# Shaping a Helical Minibinder to CCR4-NOT Subunit 10

An aspartate stood out among the largely hydrophobic and small polar residues of a helical site on CCR4-NOT transcription complex subunit 10 from *Cylindrotheca closterium*. An 83-residue minibinder was designed against this site.

Target sequence: MNPHLLVIELNNQAVAFMKQNQFHDAISATSAALKYQREIEIARSVAQCSTSEGEEECACDCIDQYMLECDRVDLPCSALSSEFVYQQGIPIPYNATKTMAQVTPIIIFNSALSHQLLALHQQHHQAGTIKSQHFLTHAKRLYQLAHDANDREENVLFQFAVINNTAVIHKALGNLAASKKCFDFLLSLLMVFIDRGCSTQVKHMHDFLVNVSANAGTAAAA

Starting binder: SMSYEELEQFIKDAIDLIREIFDVFKSGDPEAIREIIAKTKDVLEYLAKVIEDAKKSGADPDLIDHLEFNYDVLVILLEQLQQ

Predicted structure:
């Protein structure tokens, strides 16, 4: 059995569960995927007998490529938040087994997103629950880990999604100063992209710009 | 016909306006908002003609794409200013 295929299958099950609003099942699937992925990474580290620069000659797809392919399918967007939340889980193609360097940040992102979406659905049905605040806090920590696990600047859409969703969580938790700092950081990244003149359209550019614009002037608590 | 350097300047001016709009958002000053709305409308009207002329003259397609991208960003920001 190929353990990389098992990790991909579990991650993609989590994405499918999120599309069906089965967020507890999505969380369980990402937890299992992370467990097996960590075991793969530990086994690779112990082996350390790789003399080739397999990762250096990286033919790795950019995470954004996986995010753009998912975007071609119309996914139901929930109006669970007054502000845009990037809500699409990131699938991993089954033919990506040779370039697994990006798998860990993807699984962590999907876990973070599953927690955030669970919290938003609980708040929608059960206003002010303590459980929803715990899920938001956990999602925030997971987004930080996803950000830290991604070491590639070319993953532009991934970075926008992580930072945007983190900023929305801070605002939902009443931490307006931290929310503004995150939206200001998102703006700075958006301006780098705008200034460099990349011809490639970024999915949801409109939505990120709306969020940043709406939150630019509101730091009364800061 | 329009030179490469002229198109680069139009792109730079569009980007500078985008930055100015975000400074206005941060200030929240109603007078500044009214002024930047009027300015952005005038610039968008002018840039539309510049893009059309650049396409007709066969200017560098990468510069045209960059200018069109910034035009689209300005349209989004104008909509946000008017809310």

In the starting model, R19 on binder helix 1 formed a salt bridge with that aspartate, target D195, while I18 lay against target M191 and F22 against L187 and V212. Helix 3 brought H66, F69, V73, I76 and Q80 to the target stretch from F193 to S213.

All structures were computed, and every verdict on binding came from a prediction about the interface, never a measurement. Each step modified the best design so far, called the baseline, and was judged against it.

## Step 1: I15V and F25Y

I15V with F25Y was predicted to be damaging. Binder I15 had rested on target D195, which the shorter valine only grazed. Y25 kept the phenylalanine's contact with target S213 and added A216 and G217. Lost packing at position 15 may have outweighed that gain, but neither replacement was tested alone.

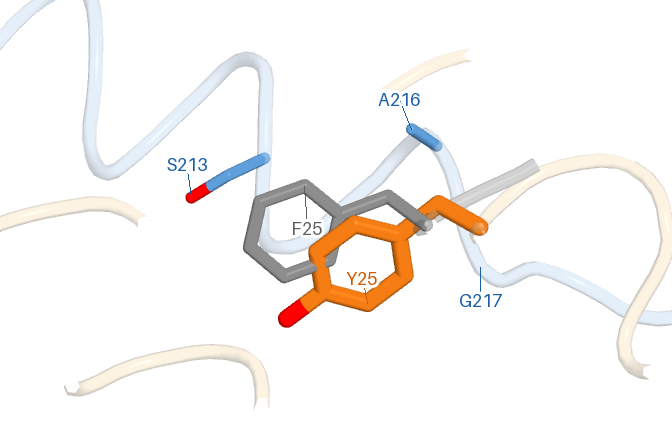
F25Y beside target S213, A216 and G217, with the old side chain gray, the new one orange and target residues blue. Throughout, dashed lines are the polar contacts of just the one model drawn; the text goes by what most predictions agree on, which may be fewer bonds.

## Step 2: F22R

F22R made the design far less likely to bind, by the model. The binder's phenylalanine had covered target L187 and V212. In a different pose, the arginine lay along M191 and formed a salt bridge with D195. The charged group apparently could not substitute for a ring on that hydrophobic patch.

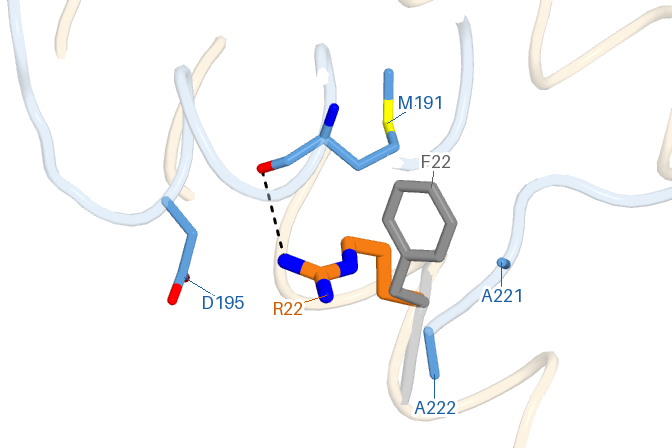
F22R with target M191, D195, A221 and A222, the old binder laid onto the new pose.

## Step 3: F69H, V73R and I76L

Together, F69H, V73R and I76L were predicted to be severely damaging. The model could no longer place the binder reliably. The original side chains had met target F193, I194, H206 and L209. A charge between I194 and L209, where V73 had sat, was a plausible but unproven cause.

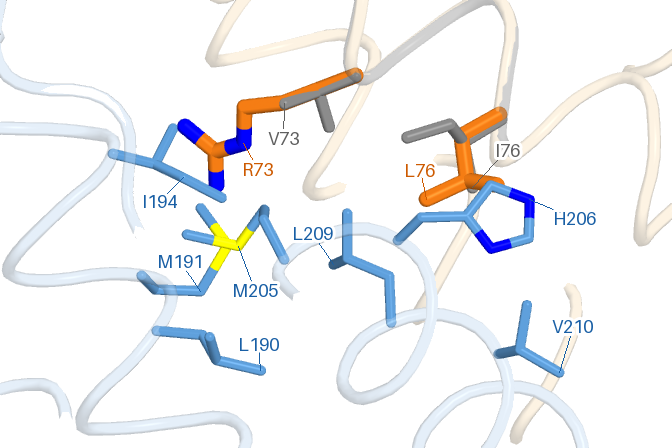
V73R and I76L laid onto the earlier pose, near target I194, H206, L209 and V210.

## Step 4: F22L, L77H and Q80L

With F22L, L77H and Q80L, predicted binding became much less likely. No dependable arrangement emerged, so the new contacts were unknown. The replacements removed the binder's ring from target L187 and V212, its amide from beside V210 and S213, and a leucine that had skimmed S213.

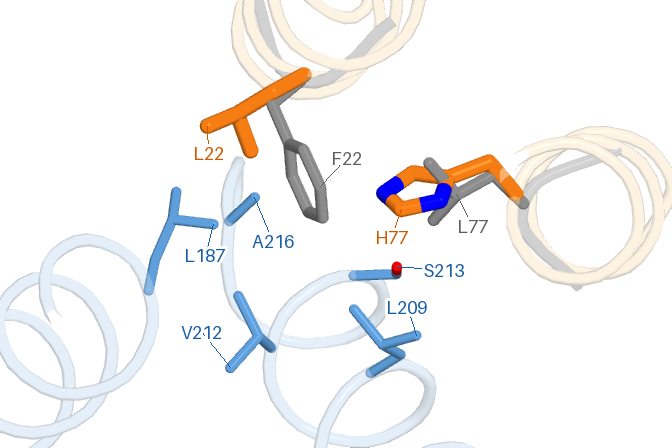
F22L and L77H laid onto the earlier pose, near target L187, V212 and S213.

## Step 5: F10H and I76V

F10H with I76V was predicted to be advantageous, and both entered the baseline. Binder position 10 had no consistent target contact before or after. V76, one carbon smaller than isoleucine, still met target H206 and L209. The contacts did not explain the gain.

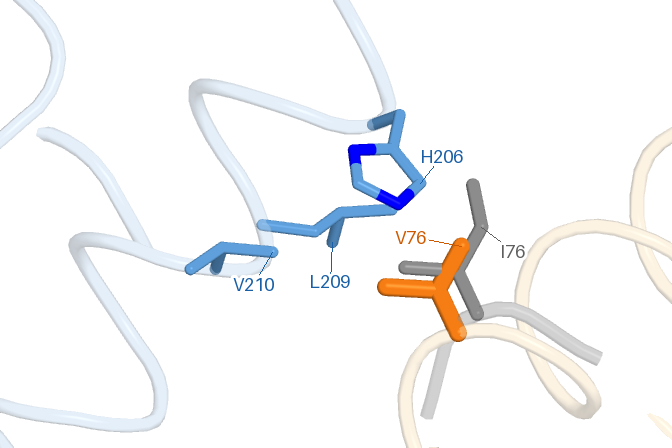
I76V beside target H206, L209 and V210.

## Step 6: F69N

F69N made the binder more likely to bind, by the model, and was carried forward. The phenylalanine had leaned on target F193, I194 and M205. Asparagine instead touched T200 and hydrogen-bonded to the backbone of G197, a loop residue. A compact polar side chain seemed to suit this edge, where backbone groups were available as partners.

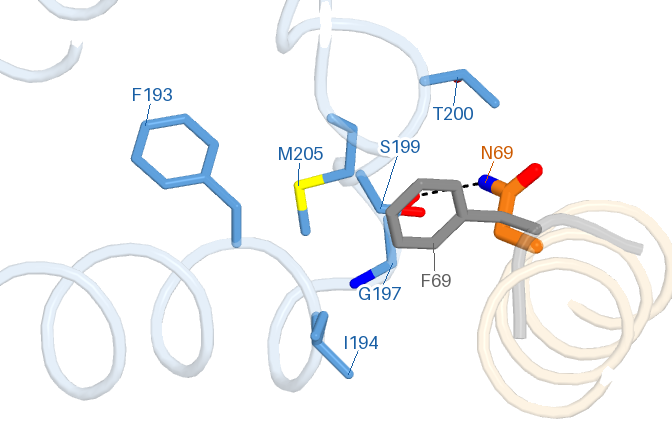
F69N among target F193, I194, G197, T200 and M205.

## Step 7: I15K, F25Q and N69L

The model rated I15K, F25Q and N69L together as highly damaging. It found no trustworthy placement for the binder. I15 and F25 had lain against target D195 and S213, and leucine could not reproduce the side-chain hydrogen bond from N69 to G197. Any of these changes might have contributed.

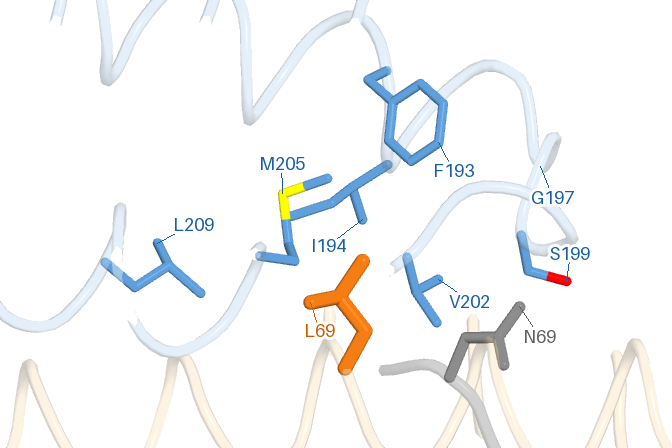
N69L near target I194, G197, S199 and V202.

## Step 8: Y4E, E8K and V73I

Y4E, E8K and V73I were jointly advantageous in the prediction, and this variant became the baseline. Binder positions 4 and 8 had no lasting target contact in either form. I73 met target I194 and L209, as valine had. Its extra carbon may have filled that hydrophobic space better, although the other replacements could also have helped.

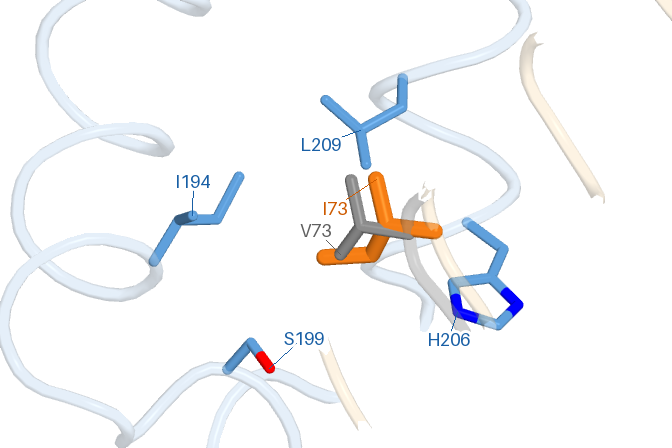
V73I with target I194, S199, H206 and L209.

## Step 9: F25H, K26R and H66M

After F25H, K26R and H66M, the design was far less likely to bind, by the model. The binder adopted another pose, with M66 against target H134, F135 and H138, R26 hydrogen-bonded to the D148 backbone, and H25 without a steady partner. H66 had hydrogen-bonded to the backbone of target I194 and G197. Methionine could not do the same, which may have helped release the original pose.

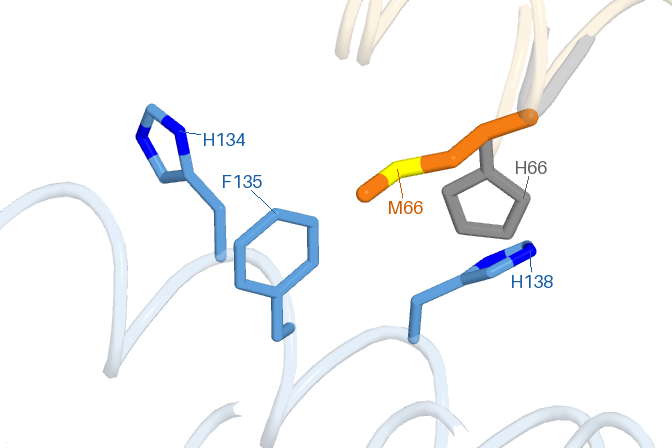
H66M with target H134, F135 and H138, the old binder laid onto the new pose.

## Step 10: H66L, N69Y and N70F

Heavy damage was predicted for H66L, N69Y and N70F. Binder L66 lacked the histidine's hydrogen bonds. N69 and N70 had made only light contact in this baseline, whereas Y69 met target Q201 and M205, and F70 met I194. Binder I15 lost its packing against D195, and I73 against I194, suggesting that the new rings displaced useful contacts.

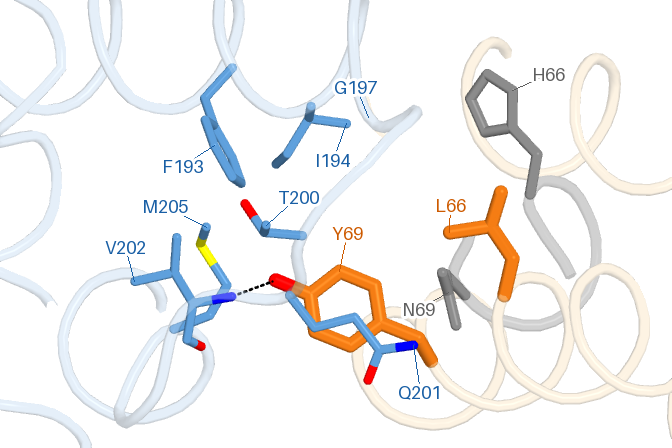
N69Y and H66L near target G197, Q201 and M205.

## Step 11: L77F

L77F alone was predicted to be very damaging. The binder's leucine had only brushed target S213, yet with phenylalanine the model settled on no credible complex. The ring may have been too bulky, though such slight prior contact left the cause uncertain.

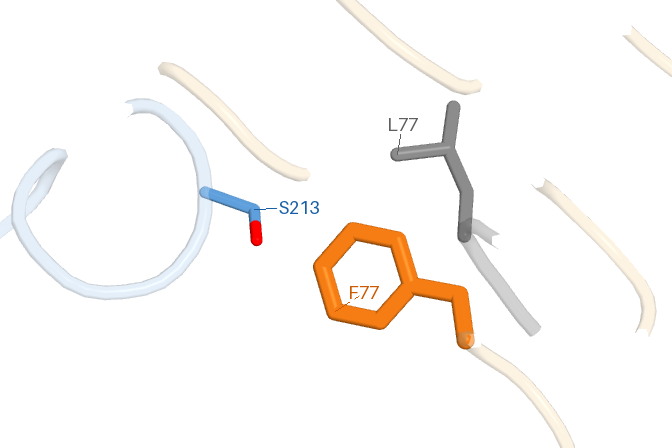
L77F laid onto the earlier pose, beside target S213.

## Step 12: R19V and Q80N

R19V and Q80N left the design much less likely to bind, by the model. Valine gave up the salt bridge to target D195 and most of the contact with M191. Position 80 traded V210 for a hydrogen bond to S213, while binder I15 lost its packing against D195 and H66 its bond to G197. Losing the charge pair probably mattered, but that effect was not isolated.

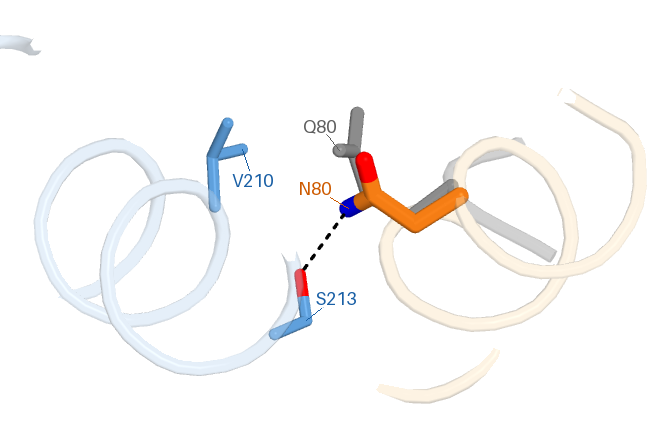
Q80N beside target V210 and S213.

## Step 13: N70Y

For N70Y, the prediction was strongly damaging. Where asparagine had grazed target I194, tyrosine pressed against it and hydrogen-bonded to the backbone of I194 and G197. Binder N69 gained a bond to S199, but H66 lost its bond to I194. The tyrosine may have competed with the histidine for the same backbone.

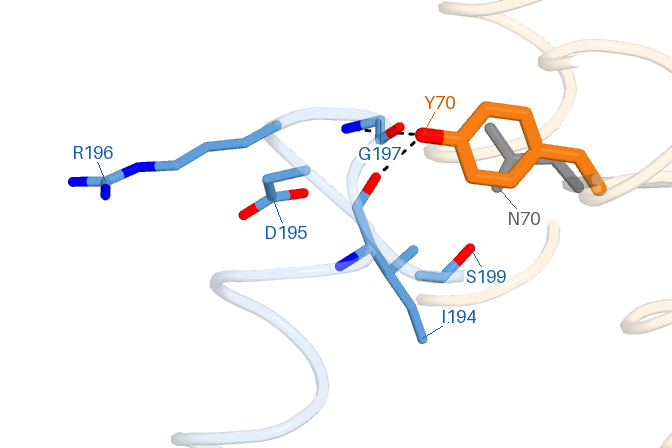
N70Y near target I194, G197 and S199.

## Step 14: I18S and Q80M

I18S with Q80M was less likely to bind, by the model. Serine scarcely reached target M191, which isoleucine had covered, and position 80 moved from V210 to S213 and A216. As the pose shifted, binder F22 left L209, V212 and S213 for M191. The added contacts apparently did not repay these losses.

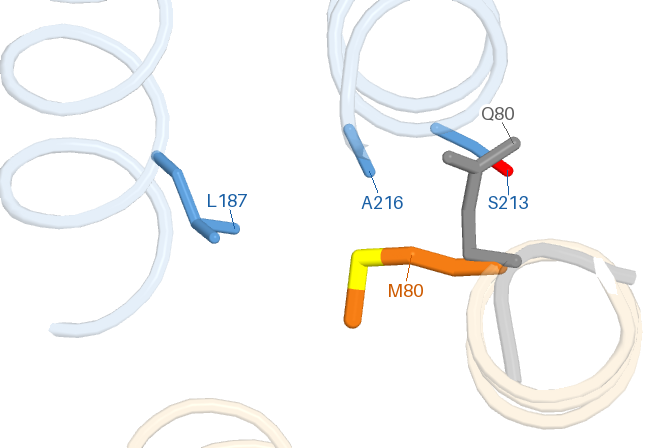
Q80M with target L187, S213 and A216, the old binder laid onto the new pose.

## Step 15: I18V, F22L and N70D

The combination of I18V, F22L and N70D was predicted to be severely damaging. Binder V18 still met target M191, and D70 remained marginal to I194. F22 had spanned target L187, L209, V212 and S213, but leucine retained only L187. Reduced coverage was a likely cause, although the new charge at position 70 could have contributed.

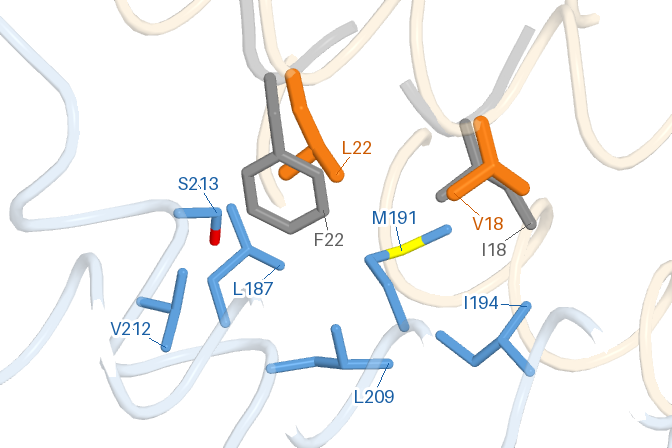
F22L and I18V near target L187, M191, L209, V212 and S213.

## Step 16: H66T and I73Q

H66T and I73Q made binding far less likely, by the model. Binder T66 only skimmed target G197 and lacked the histidine's backbone hydrogen bonds. Q73 stayed against I194 and L209 and gained a hydrogen bond to S199, but brought a polar amide to a hydrophobic surface. Either change could have been costly.

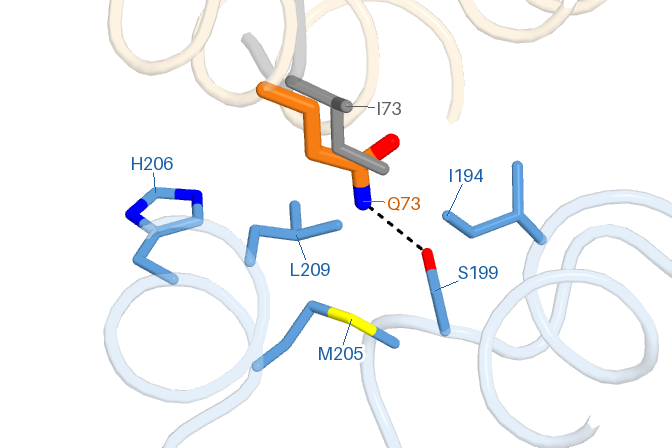
I73Q with target I194, S199 and L209.

## The resulting design

The baseline from step 8 was the best overall. It carried Y4E, E8K, F10H, F69N, V73I and I76V, had a confidently modelled interface, and was predicted to be far more likely to bind than the starting design.

Final binder: SMSEEELKQHIKDAIDLIREIFDVFKSGDPEAIREIIAKTKDVLEYLAKVIEDAKKSGADPDLIDHLENNYDILVVLLEQLQQ

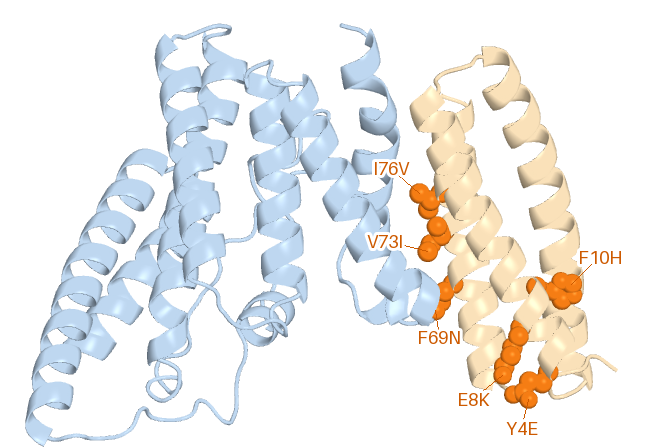
The final complex, with the target pale blue, the binder pale orange and side chains that differ from the start as orange spheres.

## What the target wanted

On binder helix 1, the predictions favored the large aromatic F22 across target L187, L209, V212 and S213, and R19 paired with D195. I15 and I18 supplied hydrophobic contact with I194 and M191, and F25 met S213.

On helix 3, they favored H66 bonding to the target backbone at I194 and G197, and a branched hydrophobic residue at 73 against I194 and L209. V76 met H206, and Q80 met V210. Asparagine was preferred to phenylalanine at 69, although its hydrogen bond did not persist in the final model. Apart from positions 22 and 69, these preferences rested on combined replacements.

Single replacements argued against arginine at 22, tyrosine at 70 and phenylalanine at 77. Combined ones cautioned against shrinking 15, 18 or 22, removing R19 or H66, and making 73 polar. New hydrogen bonds did not rescue the predictions when established contacts were lost.